Designing a minibinder against an RNase H type-1 domain-containing protein

The target is a bacterial RNase H type-1 domain-containing protein: MTRELVVEADGGSRGNPGPAAGGAVVIDPASGEVLAEVGVWVGVATNNVAEYSGMLAGVRRALEIEPNAHLTVRMDSKLVVEQMMGRWKIKHPAMAELAHEARLLLTGTPVRFEWVPRLQNSRADKCANDAMDARASFSR

The starting minibinder is: QTEEEISFEEMKEEVEKMVKEGKDGFDILEAADNYQKDSGHDFFKEAVDFLASFDPLRDFIKDLQ

Folding the sequences together gives this model.
């Protein structure tokens, strides 16, 4: 039986560009259990770079937990969702590099990217803010 | 008027302002996305179509698609 995991991911920058971090949570959708919380301090960056950083970290953590998972990745950035699904091009070099790394990790993994409104992505937002406040990455 | 309709109208007003100011296409697209995500509704296609209706943005939008 194939395990399904949900990744909620987000990022933020205080100034855009400015102090920035990505955030993610890994969830078992069958139980509702939060399996991991991840924050990625990125230094000075834009919102979009931070969002990609959170997404990459969430995907990496989910596959560490269950290498054979089928993933649903939820984000409140429609641009990132459309770009990762291949419907829109990625022209910014920093975003393209992060997307490439994520796609390499996702090789052979069934994955869906889904857009959600900001209020339905609050756990990932909190992880990003915690990393910005701490100026440090974490995995817990 | 629904919250979606209000948010979409507010997004259009901001986009028009940003176009007149000569703002970058990515900045305008990000602004539109922020209105959408705050509204709770997915009107991204309609927003993109609206952006593409402006001459300065038409090629920018086409190149992303």
């Amino acid at each position: 039986m194939t395990r399904e995991l949900v990744v909620e991911a987000d990022g933020g920058s205080r100034g855009n560009p400015g102090p920035a971090a990505g955030g993610a949570v890994v969830i078992d959708p069958a139980s509702g259990e939060v399996l991991a919380e991840v924050g990625v301090w990125v230094g000075v960056a834009t919102n979009n770079v931070a969002e990609y950083s959170g997404m990459l970290a969430g995907v990496r953590r989910a596959l560490e937990i269950e290498p054979n998972a089928h993933l649903t990745v939820r984000m409140d950035s429609k641009l990132v969702v459309e770009q990762m699904m291949g419907r829109w091009k990625i022209k910014h070099p920093a975003m393209a590099e992060l997307a490439h790394e994520a796609r390499l990790l996702l090789t052979g993994t069934p994955v869906r990217f889904e857009w959600v409104p900001r209020l339905q992505n609050s756990r990932a937002d909190k992880c990003a803010n915690d990393a910005m406040d701490a100026r440090a990455s974490f995995s817990r | 008027q629904t919250e979606e309709e209000i948010s979409f109208e507010e997004m259009k007003e901001e986009v028009e302002k940003m176009v007149k100011e000569g703002k970058d296409g990515f900045d305008i697209l990000e602004a539109a996305d922020n209105y959408q995500k705050d509204s709770g509704h997915d009107f991204f296609k309609e927003a993109v179509d609206f952006l593409a209706s402006f001459d300065p943005l038409r090629d920018f939008i086409k190149d992303l698609q």

All structures here, and all gains, losses and ties, are computed estimates rather than measurements.

1. The first candidate makes Q36Y and D38V in helix 2 of the starting binder, where Q36 rests against target W115 and D38 forms a salt bridge with target R118. The pair is predicted to be very harmful, and the starting design remains the current lead. No reliable binding arrangement emerges, so the damage cannot be traced to either mutation.

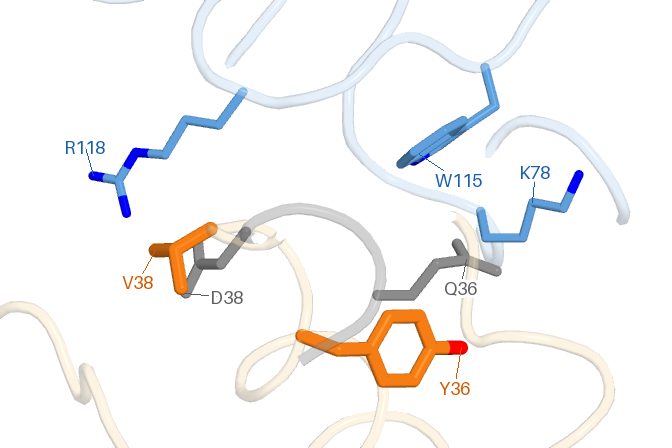
Q36Y and D38V beside target K78, W115 and R118, with old side chains in gray, new ones in orange and target residues in blue. In every panel, a dashed line is a polar contact in that particular model; the text goes by what most predictions agree on, which may be fewer bonds.

2. L64M alters a helix 4 leucine that lies against target W88 and makes a backbone-to-backbone hydrogen bond with target K89. The predicted effect is positive, and this candidate becomes the current lead. Methionine keeps both interactions and also touches target K91, probably because its longer, flexible side chain can reach the hydrocarbon stem of the lysine.

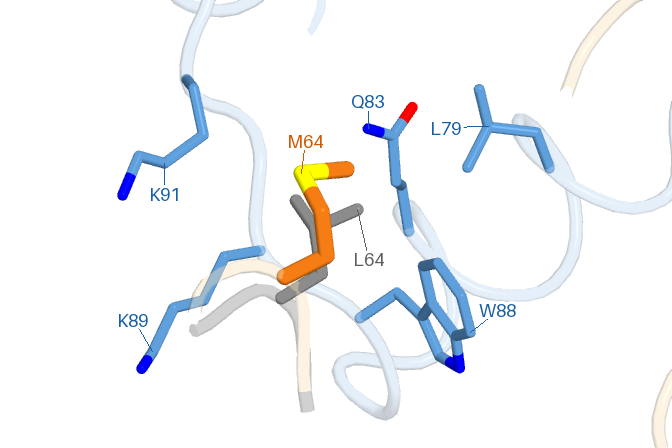
L64M among target W88, K89 and K91.

3. D38N removes the charge that pairs with target R118, while H41I replaces a loop histidine that grazes target W115. Together they are predicted to be harmful and are dropped. Binder N38 only brushes the arginine, I41 remains marginal, and E30 loses hydrogen bonds to target N16 and N47. Either mutation could be responsible.

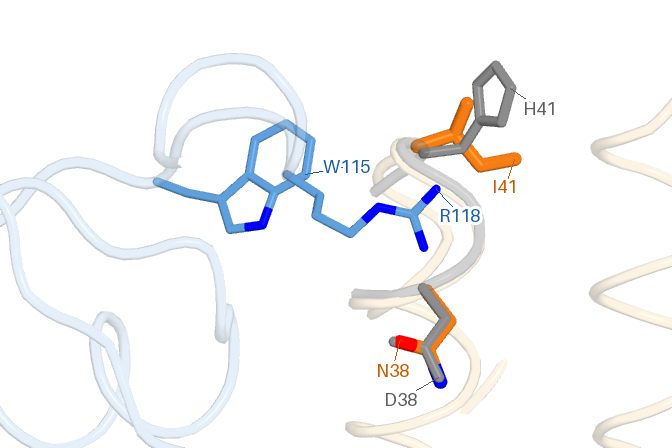
D38N and H41I near target W115 and R118, with the old binder laid onto the new pose.

4. F26N replaces a helix 2 ring that contacts target N48 and L79, and M64L restores leucine beside target W88 and K91. The combination is predicted to be harmless but offers no gain, so the current lead stays. Binder N26 meets target H92, while L64 touches target W88, K89 and K91. Both mutations may matter little here, or their effects may cancel.

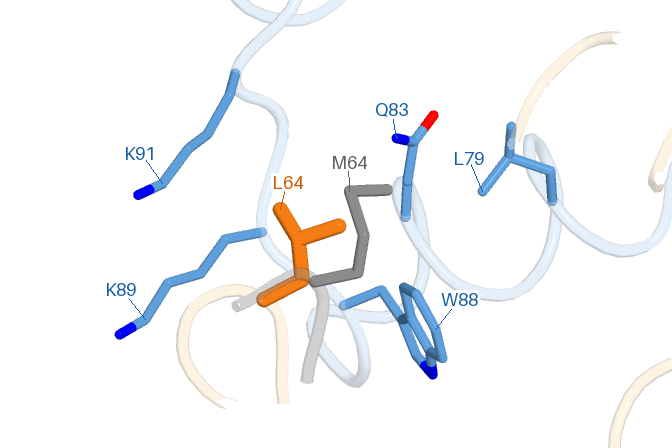
M64L with target W88, K89 and K91.

5. F44N changes a helix 3 phenylalanine nestled among target K78, E82 and W88. The predicted effect is strongly negative, and the binder can no longer be placed with confidence. A small polar amide presumably cannot cover the tryptophan and the neighboring side-chain stems as the ring does.

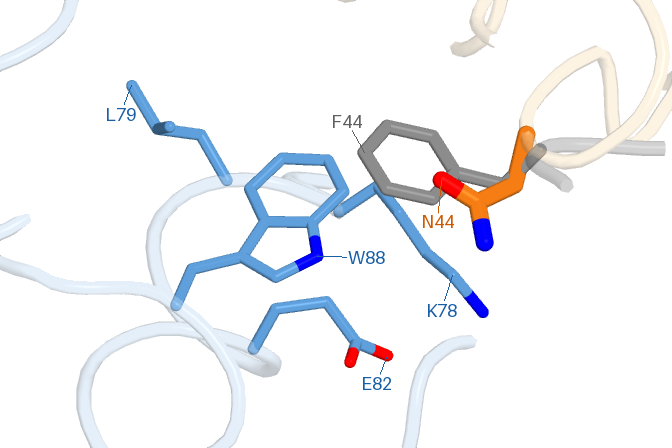
F44N among target K78, L79, E82 and W88.

6. In helix 2, K37Y replaces a lysine that forms salt bridges with target E51 and D76 and a backbone hydrogen bond with target R118. This is predicted to be very harmful. Tyrosine loses those interactions and merely skims target W115 and P117. The acidic patch appears to need a positive partner, which a neutral ring cannot supply.

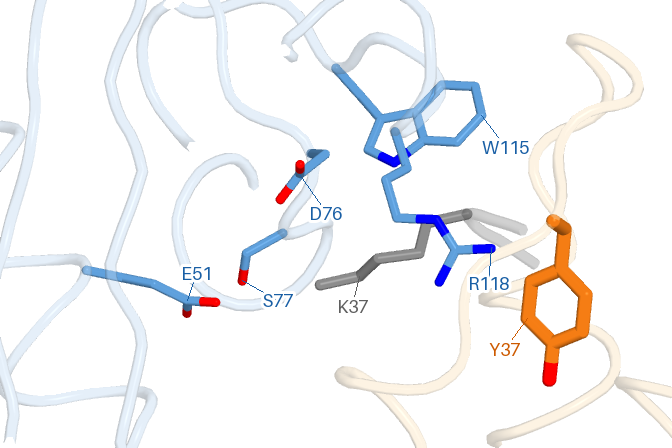
K37Y near target E51, D76, W115 and R118.

7. This candidate combines E30Y and Q65I. Binder E30, in helix 2, hydrogen-bonds to target N16 and N47, and the terminal Q65 leans on target W88. The predicted effect is strongly negative. The tyrosine sits against target N48 and L79, while the isoleucine keeps the tryptophan contact. Trading a polar group for a bulky ring may be costly, but neither mutation is tested alone.

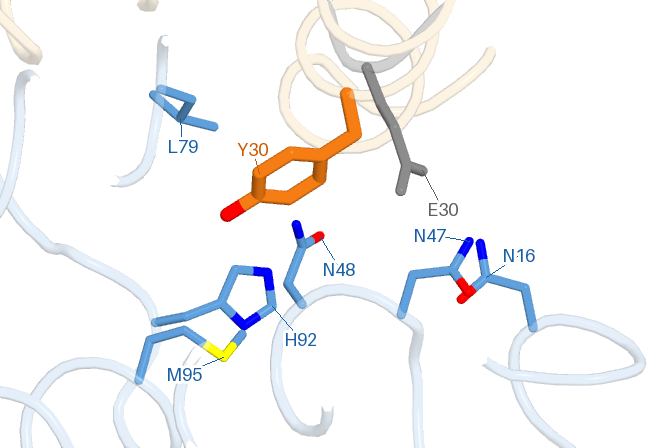
E30Y with target N16, N47, N48 and L79.

8. L29F enlarges a helix 2 leucine that fits against target L79 and W88. The mutation is predicted to be very harmful. Phenylalanine touches the same residues, but binder D63 loses a backbone hydrogen bond to target K89. The ring may fit this hydrophobic spot poorly and displace the end of the binder.

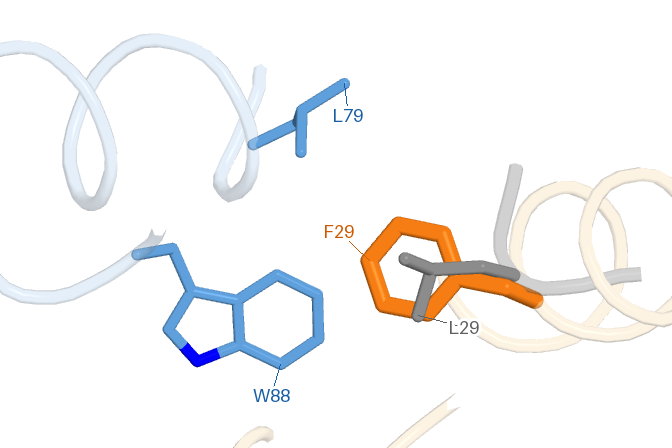
L29F beside target L79 and W88.

9. D33A trims a helix 2 aspartate that touches target K78 and hydrogen-bonds to its backbone. It is predicted to be harmless, and the current lead is unchanged. Alanine rests on target L79, while binder Q36 picks up a hydrogen bond to the backbone of target K78, which may compensate for the one lost.

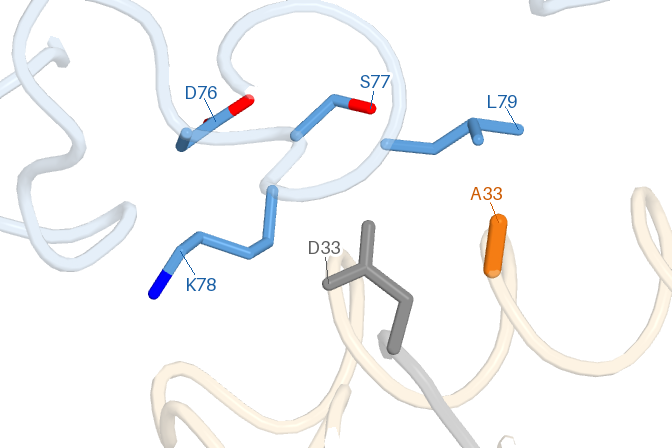
D33A alongside target D76, S77, K78 and L79.

10. K37F replaces the lysine paired with target E51 and D76, and Q65A shortens the terminal residue lying on target W88. The predicted effect is strongly negative. Alanine still reaches the tryptophan, but phenylalanine finds no lasting contact. The lost salt bridges are the likelier cause, given K37Y, although Q65A may contribute.

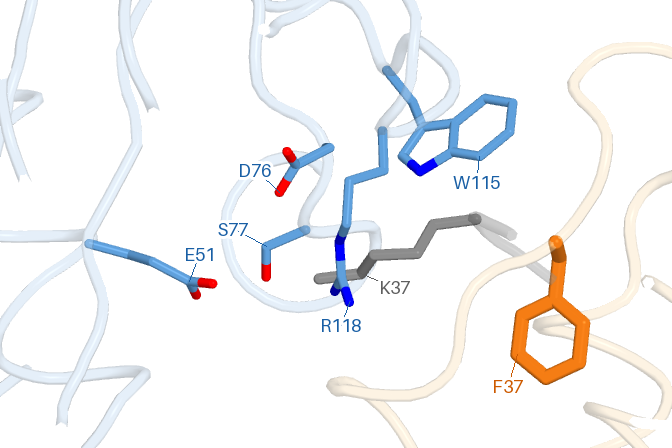
K37F near target E51, D76 and R118.

11. H41V changes only the loop histidine at the edge of target W115. It is predicted to be harmful. Valine makes similarly faint contact, and binder D33 and K37 gain contacts with target S77, none of which explains the decline. One possibility, also consistent with the earlier H41I candidate, is that this loop accommodates beta-branched side chains poorly.

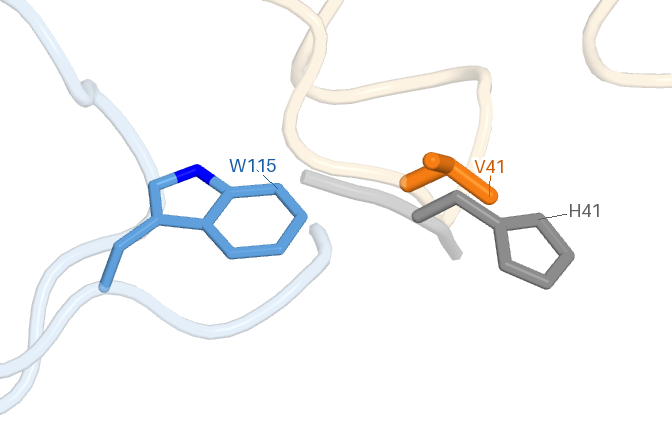
H41V next to target W115.

12. K37H shortens the residue that reaches target E51 and D76, while F44Y adds a hydroxyl to the ring among target K78, E82 and W88. The pair is predicted to be very harmful, yielding no trustworthy model of the complex. Histidine is mostly uncharged at neutral pH, and a hydroxyl can be costly to bury, so either mutation could be at fault.

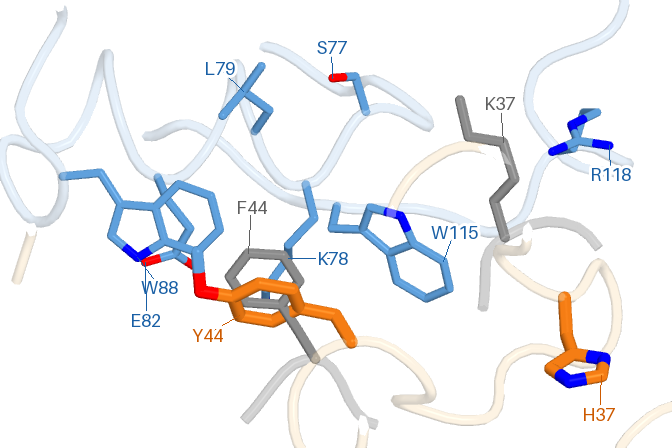
K37H and F44Y with target K78, E82, W88 and R118.

13. D38Q exchanges the aspartate salt-bridged to target R118 for a longer, neutral amide. The predicted effect is positive, and D38Q joins L64M in the current lead. Glutamine both hydrogen-bonds to the arginine and lies against it. Elsewhere, binder F26 gains contact with target K91, and binder E30 trades its hydrogen bonds to target N16 and N47 for contact with target N48. Reach may matter more than charge here, since the shorter asparagine in candidate 3 hardly meets the arginine.

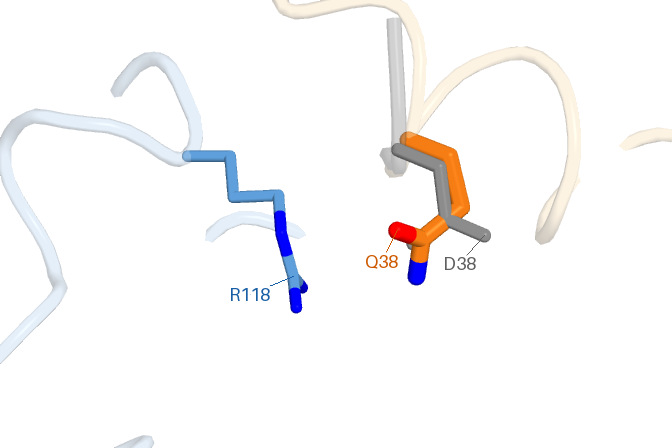
D38Q beside target R118, with the old binder laid onto the new pose.

14. Q36S shortens a helix 2 glutamine that now only skirts target D76, K78 and W115. This is predicted to be very harmful, and the candidate is set aside. Serine has no persistent target contact, and binder F26 loses touch with target K91. These modest changes do not readily explain so large a decline.

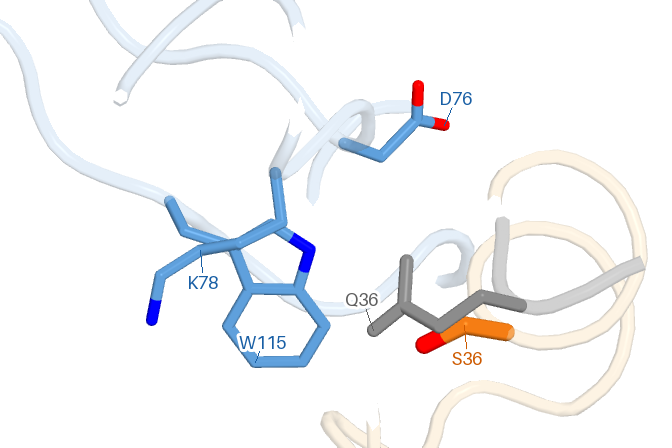
Q36S near target D76, K78 and W115.

15. F26H is paired with Q36S. In the current lead, F26 lies against target K91 and H92, while Q36 lightly touches target D76, K78 and W115. The pair is predicted to be helpful, and both mutations are carried forward. Histidine contacts target K91, serine again has no steady partner, and binder F44 loses contact with target E82. Only F26H separates this candidate from the previous one, so it accounts for the recovery when serine is present. A smaller, more polar ring may suit the lysine's surroundings, but its effect without Q36S is unknown.

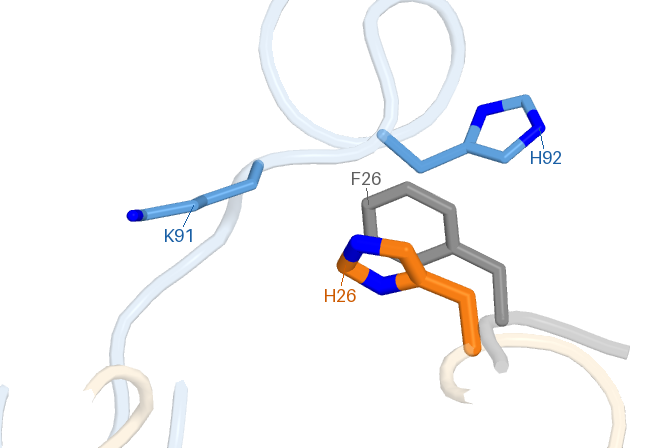
F26H beside target K91 and H92.

16. L29N puts an amide in place of the leucine against target L79 and W88. The predicted effect is strongly negative, with no dependable placement of the binder. Asparagine is close to leucine in size but polar. Taken with L29F, this suggests that the site needs both hydrophobic character and a particular shape.

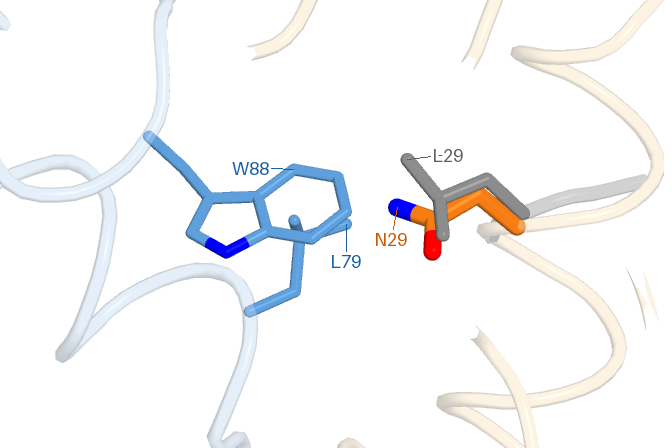
L29N near target L79 and W88, with the variant laid onto the earlier design's pose.

The best design overall is candidate 15, which carries F26H, Q36S, D38Q and L64M. Its interface is modelled with confidence, and it is predicted to be far better than the start. Its sequence is: QTEEEISFEEMKEEVEKMVKEGKDGHDILEAADNYSKQSGHDFFKEAVDFLASFDPLRDFIKDMQ

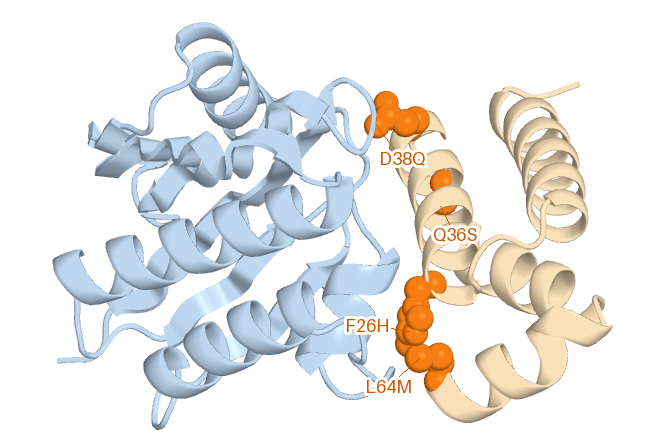
The whole final complex, with the target in pale blue, the binder in pale orange and side chains that differ from the start as orange spheres.

The predictions favor a binder that covers a hydrophobic patch and supplies a positive charge to an acidic one. Binder L29 and F44 cover target L79 and W88, with binder V48, M64 and Q65 also gathered around the tryptophan. Binder K37 pairs with target D10, E51 and D76 in the final model. Binder D42 adds a salt bridge to target K78, and the end of helix 4 makes backbone hydrogen bonds with target K89.

Around these anchors, the predictions favor flexible methionine at binder position 64, histidine at 26 when serine occupies 36, and glutamine at 38, although its contact with target R118 is not among those of the final model. Binder position 33 tolerates alanine. The predictions argue against rings in place of binder K37, an aromatic or polar residue at 29, a small polar residue at 44, valine at 41, and Q36S on its own. Tyrosine at 30, 36 or 44 is also suspect, though each appears only alongside another mutation.